Designing an antibody Fv against a Desulfovibrio repressor-like protein

The target is a Desulfovibrio protein containing a bacteriophage CI repressor N-terminal domain.

Target sequence: MDNQNFDEQMGRIKLITGKRTQVELADLLGVKQSSISDAKRRGSIPANWLIVLMRLNCANPEWILTGNGPLFVSFSPIRPLYKTEDEEADYKAKEKVLRQLPTRMLAEELVRRISIS

Starting Fv: VH: DVQLQESGPSLVKPSQTLSLTCSVTGDSITGSLQSWIRKFPGNRLEYMGFVFGKTTKSYNPSLKSRISITRDTSKNQYYLDLNSVTTEDTATYYCANGLPDYWGQGTLVTVSA VL: DIVLTQSPATLSVTPGNSVSLSCRASQSVSILLHWYQQKSHESPRLLIKYASERESGIPSRFSGSGSGTDFTLSINSVETEDFGMYFCQQALSNVFTFGGGTKLEIK

A model of the two together, with the target as the first chain:
């Protein structure tokens, strides 16, 4: 990932958070300022930043990463499309597992899926 | 300090295109949403739309294809074009940056035969 | 469109008293609700962003609360410079909308 793409992604993060400095942004994200510098060096936005920004600012990860789509996402549970009691039970079992997973694990899986799209 | 200033005609005839300019000083426009907002008689505010970067753009559906927001980063200006105006487009027009954090002073545009 | 309904339309208050202004959204906007003040012959000024975050330079007597559909702007011990119009604005969709406003006036 080149420096221009990362700089554009950071520009979008700064827009939606209103944070102008690396110190302010690191404080918002709950990371050390060196983590901001490391991300710049690697040219990639860490997955946990996207989850934090979704939670704090309703930020759309797709827009942050690509500039496409709406700036924000609404949390709205996906309406289950199950027709049988077996399908309903399977969906709810998966939902229960999802709710028990660490937030960082969910963030990493989300970014993985976006990256292979 | 960031300052925004609207400029353009104060009187436009029906069916014409309303064209306004927002001149920005104190910061680059590229770091913010480039927005236009209008206030009708009776104090109703309408967010007309915004652009940001090369790909991000949103226009109020009530304005359909009548609205265009463009920019010139070398002049640090951005523009509103509103086609086919009617007397119902009479309003005070504001340019704004951010979400929005900064607003211009506003310019009254009257649409009248 | 997400409709924001502000109440009351007009609120008369004696300086020194406290007031609360209501904004209700037609559907959940999460915390994506901002508050603006507009005094006569001035441009709007951002007071509160993301429902509760006070903008830099805004006096601490202003506070915001709520999430989802019901939001409140509170002004503790109203001062004479606080009179004017107050608007809420949602930013959930890329089609941002404003409420109809509350006029705060001296009683």

The site combines helical residues, including R12, L15, I16 and W63, with loop residues such as C58, L71 and F72. Initially, the heavy chain covers L15, I16, W63 and L71, while the light chain rests against C58, F72 and S74.

Antibody residues are labelled heavy or light and numbered sequentially along each chain; unlabelled residues are the target's. All structures and changes in binding described here are predicted, not measured. Each variant is compared with the template, the best design so far.

With heavy F52Y+T56M, the modelled interface improves. Heavy Y52 keeps a ring against R12 and W63 and adds a hydrogen bond to R12. Heavy M56 trades threonine's hydrogen bonds to W63 and G67 for nonpolar contact with L71. Either change could be responsible for the gain, which comes despite heavy L99 leaving I16. Both enter the template.

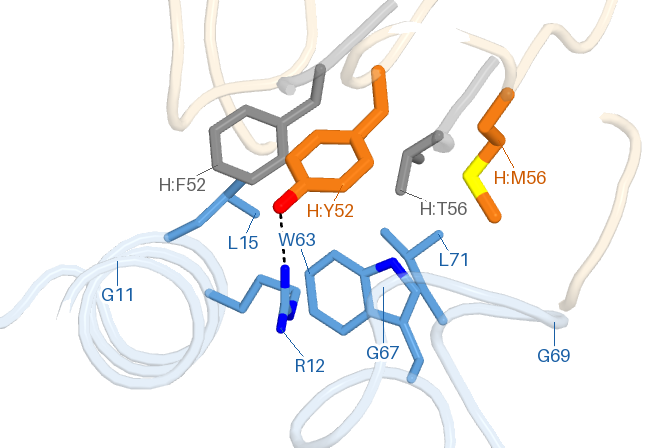
Heavy F52Y+T56M near R12, W63 and L71, with old side chains gray, new ones orange and target residues blue. These views use one predicted model apiece and draw its polar contacts as dashes; a bond that most other predictions lack is treated as absent in the text.

Heavy F50Y+Y102E + light L32F is strongly disfavored by the calculation. Light L32 sits against C58 and F72, whereas the two heavy residues only graze the target. A bulkier ring might crowd that patch, but no reliable binding arrangement emerges to show which change is at fault.

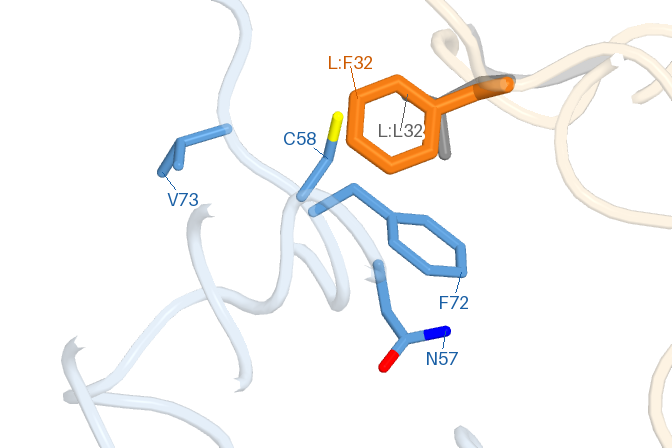
Light L32F overlaid on the template's pose, beside C58 and F72.

Heavy L33V makes the modelled interface deteriorate sharply. This CDR-H1 leucine spans L15 and L71, and with valine the antibody cannot be placed confidently. Valine is also nonpolar, so its shorter reach or earlier branching may be the problem.

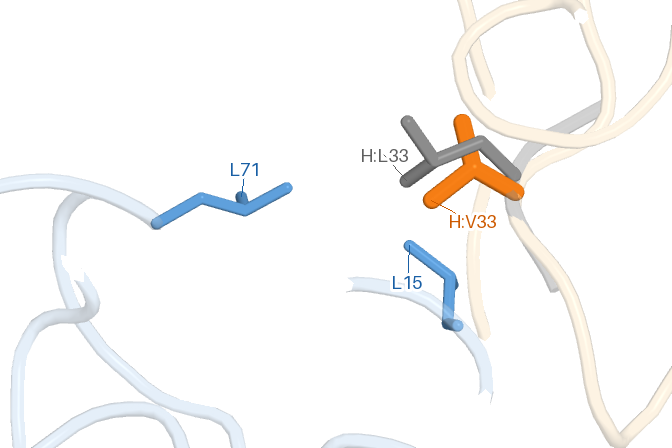
Heavy L33V overlaid on the template's pose, beside L15 and L71.

The calculation disfavors heavy Y52S. Serine gives up the ring's packing on R12 and W63 and instead hydrogen-bonds to W63 and the G67 backbone. The antibody shifts, gaining hydrogen bonds to E8 and N68 while light I31 and light L32 leave C58. The new polar contacts apparently cannot repay the lost packing.

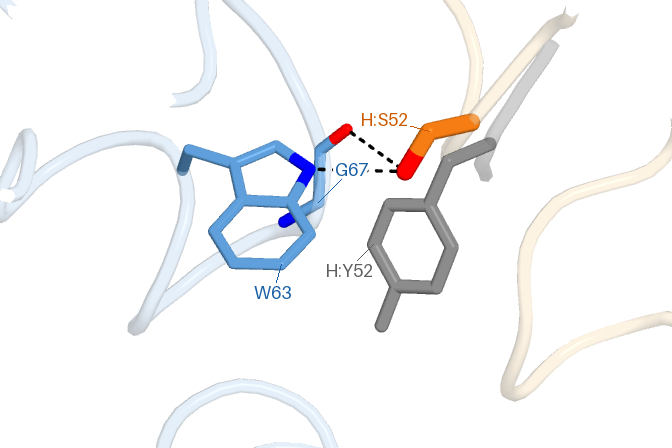
Heavy Y52S near W63 and G67, with the template overlaid on the new pose.

Light A91T is favored by the calculation. Alanine in CDR-L3 scarcely reaches F72, while the larger threonine settles against it, plausibly filling a small gap. Heavy M56 also picks up contact with W63. The change joins the template.

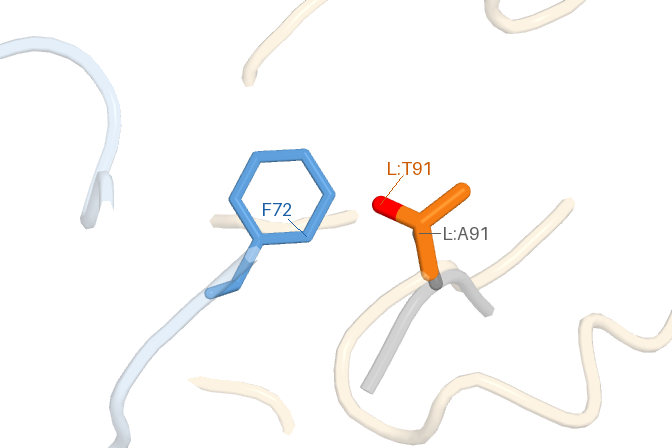
Light A91T beside F72.

For heavy L33Y+Y52L + light N94I, the modelled interface deteriorates greatly. In the template, these positions cover L15, W63 and L71 and hydrogen-bond to R12 and the L71 backbone. Leucine and isoleucine side chains cannot form such bonds, but without a dependable model of the complex the cause stays open.

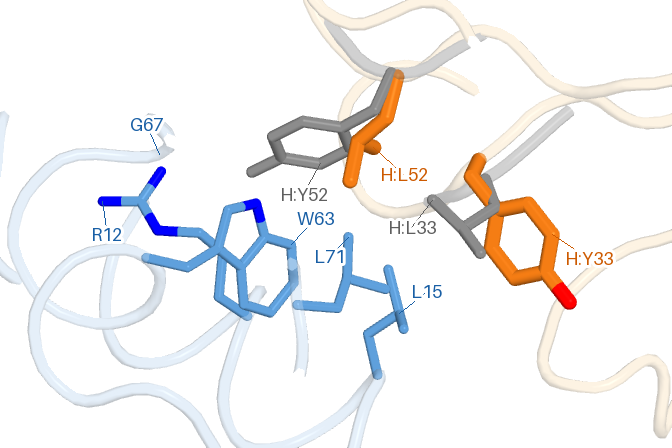
Heavy L33Y+Y52L overlaid on the template's pose, near R12, L15, W63 and L71.

The calculation strongly disfavors heavy Y52E + light Y50I. Both tyrosines combine packing with hydrogen bonding: heavy Y52 at R12, and light Y50 at I16, whose backbone it bonds while also touching N57 and F72. Losing both rings may explain why no convincing complex is found.

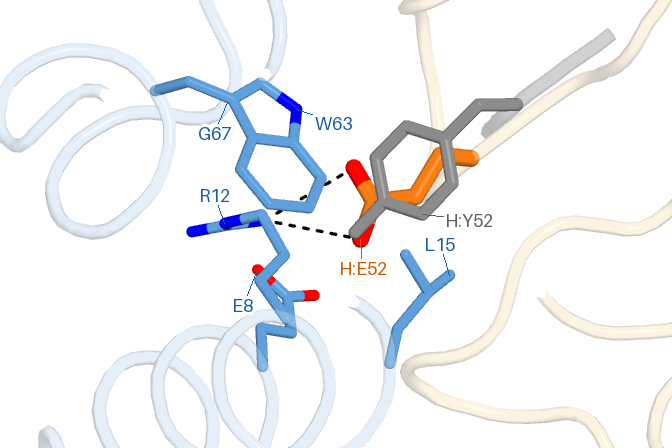
Heavy Y52E near R12, L15 and W63.

Heavy L33M+M56N + light I31F causes a large deterioration in the modelled interface. Heavy M33 keeps L71 but loses L15, and heavy N56 exchanges packing on W63 and L71 for a hydrogen bond to the G67 backbone. Light F31 reaches beyond C58 to L56 and N57. The heavy chain's lost packing may outweigh that wider contact.

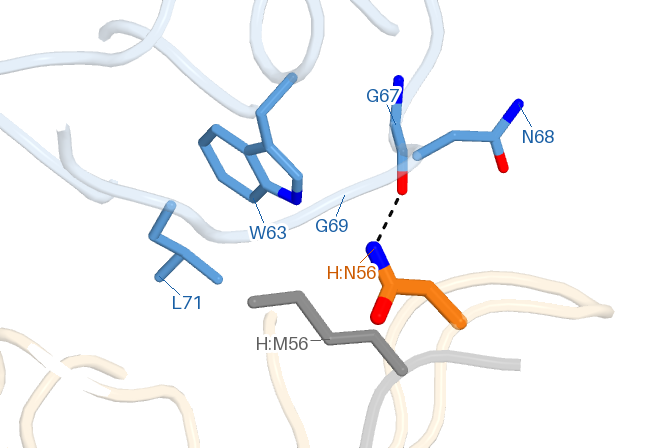
Heavy M56N near W63, G67 and L71.

With heavy P100L + light V29I+S52T, the modelled interface improves. None of these positions touches the target steadily, before or after. Elsewhere, heavy L99 regains I16, while light E53 loses a salt bridge to K19. An indirect adjustment of the loops is plausible, though no single change can be credited. All three pass into the template.

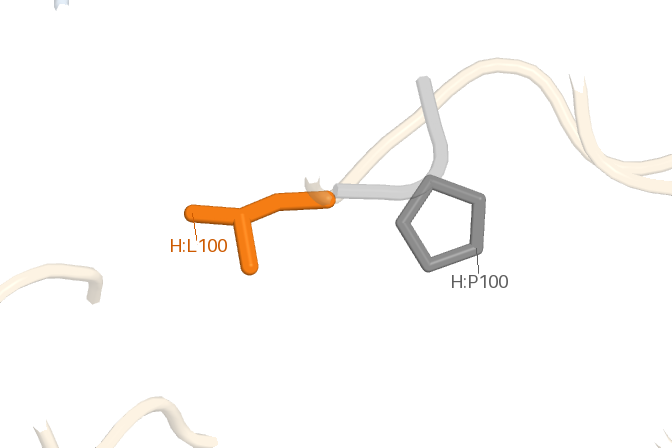
Heavy P100L, with no target residue close enough to draw.

Heavy L33R+Y102W is strongly disfavored by the calculation. Arginine puts a charge where leucine meets nonpolar L15, and tryptophan replaces a tyrosine that now hydrogen-bonds to R20. Either could account for the antibody's uncertain placement.

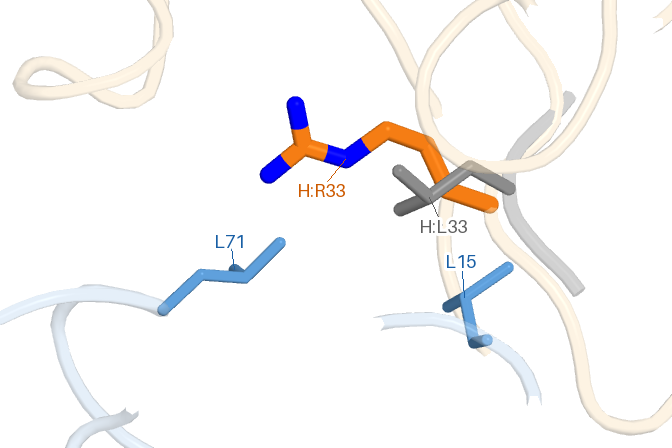
Heavy L33R overlaid on the template's pose, beside L15 and L71.

Heavy M56S leaves the modelled interface about as good as before. Methionine lies against W63, whereas serine merely brushes G67, suggesting that this particular packing is dispensable. The template keeps methionine.

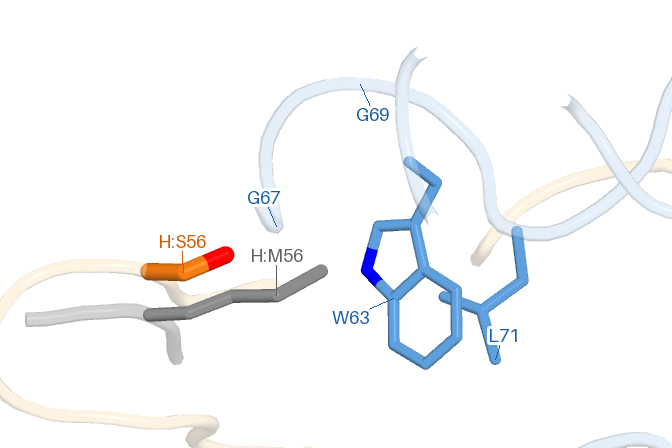
Heavy M56S near W63 and G67.

Under light L32Y+T91I, the modelled interface deteriorates sharply. Both template residues contact F72, and light L32 also meets C58. Enlarging them together may overfill the space, although the predicted complex is too uncertain to confirm this.

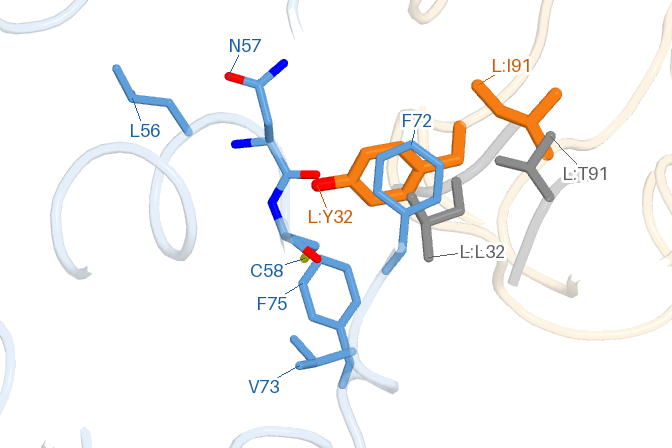
Light L32Y+T91I near C58 and F72.

The calculation is essentially indifferent to heavy D27Y. Aspartate only skims R20, and tyrosine finds no lasting contact, as suits a peripheral position. Heavy L33 also loses its contact with L15, without an evident penalty. The template is unchanged.

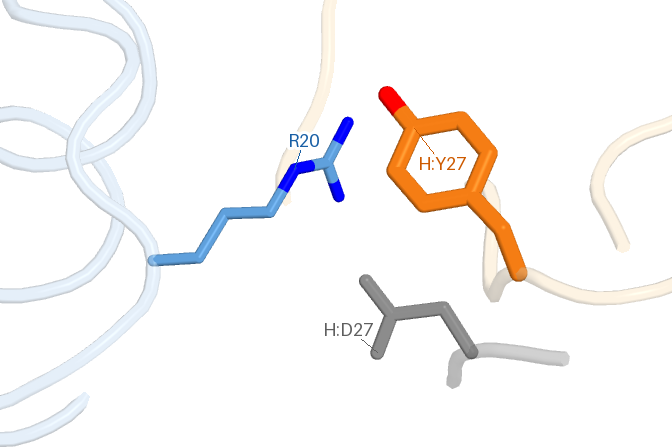
Heavy D27Y near R20.

Light K49P is disfavored by the calculation. This framework lysine lightly touches T17 and G18, and proline makes no steady contact, so the contacts explain little. Proline may strain the backbone next to light Y50.

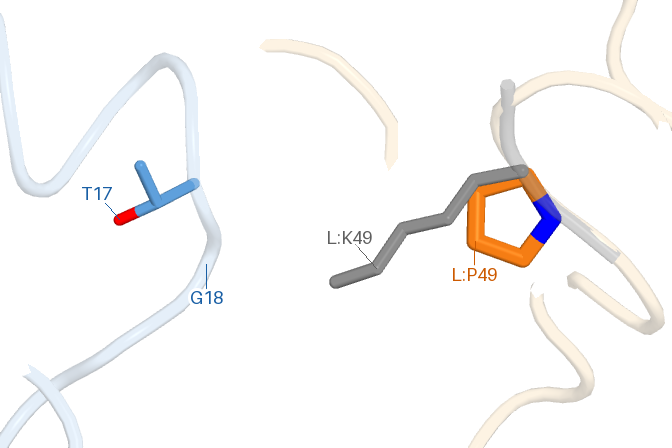
Light K49P near T17 and G18.

With heavy D27N, the modelled interface holds level. The amide removes the negative charge and the glancing contact with R20, suggesting that neither contributes much. Aspartate stays in the template.

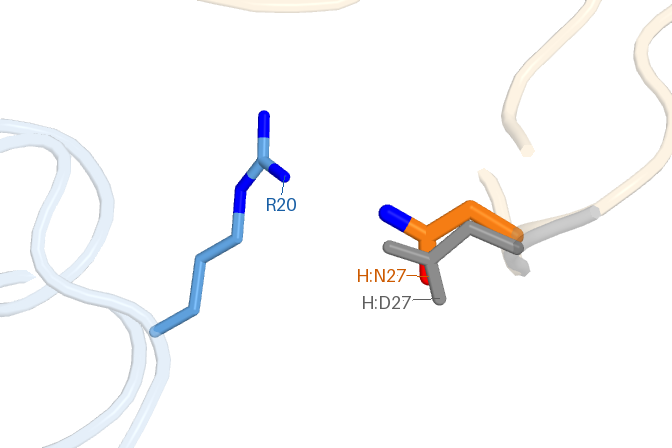
Heavy D27N near R20.

Light S30A+L32S+N94D makes the modelled interface deteriorate greatly. Light position 30 remains marginal, while light S32 loses leucine's hold on C58 and F72. Light D94 hydrogen-bonds to the backbone of F72 as well as L71. The antibody shifts, gaining some heavy-chain packing but losing the bond from heavy Y52 to R12. Light I31 and light Y50 also leave C58 and F72, respectively, so uncovering that patch is a likely cost.

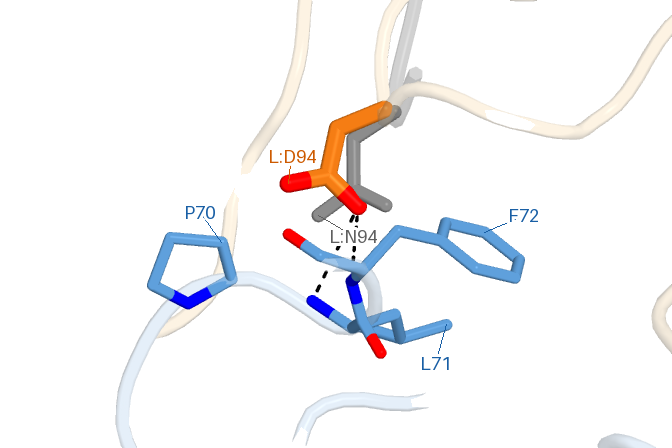
Light N94D near P70, L71 and F72, with the template overlaid on the new pose.

The calculation strongly disfavors light K49F+N94D. Light K49 is at the edge of the site, while light N94 hydrogen-bonds to the L71 backbone, and the variant yields no trustworthy placement. Both variants carrying light D94 fare badly, hinting that charge is unwelcome there, but that change is never tested alone.

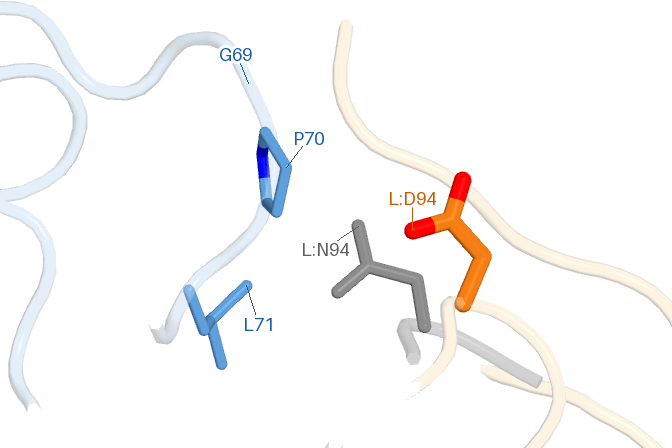
Light N94D overlaid on the template's pose, near P70 and L71.

The best design carries heavy F52Y+T56M+P100L + light V29I+S52T+A91T. The calculation strongly favors it over the start and predicts its interface with confidence.

Final Fv: VH: DVQLQESGPSLVKPSQTLSLTCSVTGDSITGSLQSWIRKFPGNRLEYMGFVYGKTMKSYNPSLKSRISITRDTSKNQYYLDLNSVTTEDTATYYCANGLLDYWGQGTLVTVSA VL: DIVLTQSPATLSVTPGNSVSLSCRASQSISILLHWYQQKSHESPRLLIKYATERESGIPSRFSGSGSGTDFTLSINSVETEDFGMYFCQQTLSNVFTFGGGTKLEIK

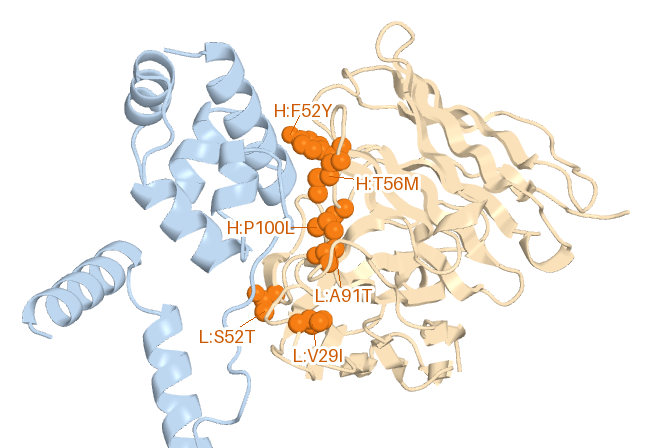
The final complex, with the target pale blue, the antibody pale orange and side chains that differ from the start as orange spheres.

For this target, the predictions favor closely fitted nonpolar side chains supported by hydrogen-bonding tyrosines. On the heavy chain, that means leucine at 33 against L15, tyrosine at 52 against R12 and W63, and leucine at 99 across L15, I16 and F72. On the light chain, it means leucine at 32 over C58 and F72, threonine at 91 against F72, and tyrosine at 50 and asparagine at 94 bonding to the target's backbone. Single changes support heavy L33, heavy Y52 and light T91; the others rest on contacts or combined changes.

Heavy positions 27 and 56 tolerate some variation. The predictions argue against shortening heavy 33 or 52 and against proline at light 49. More tentatively, they discourage aromatic or very small residues at light 32, charge at heavy 33 or light 94, and giving up central packing for extra hydrogen bonds.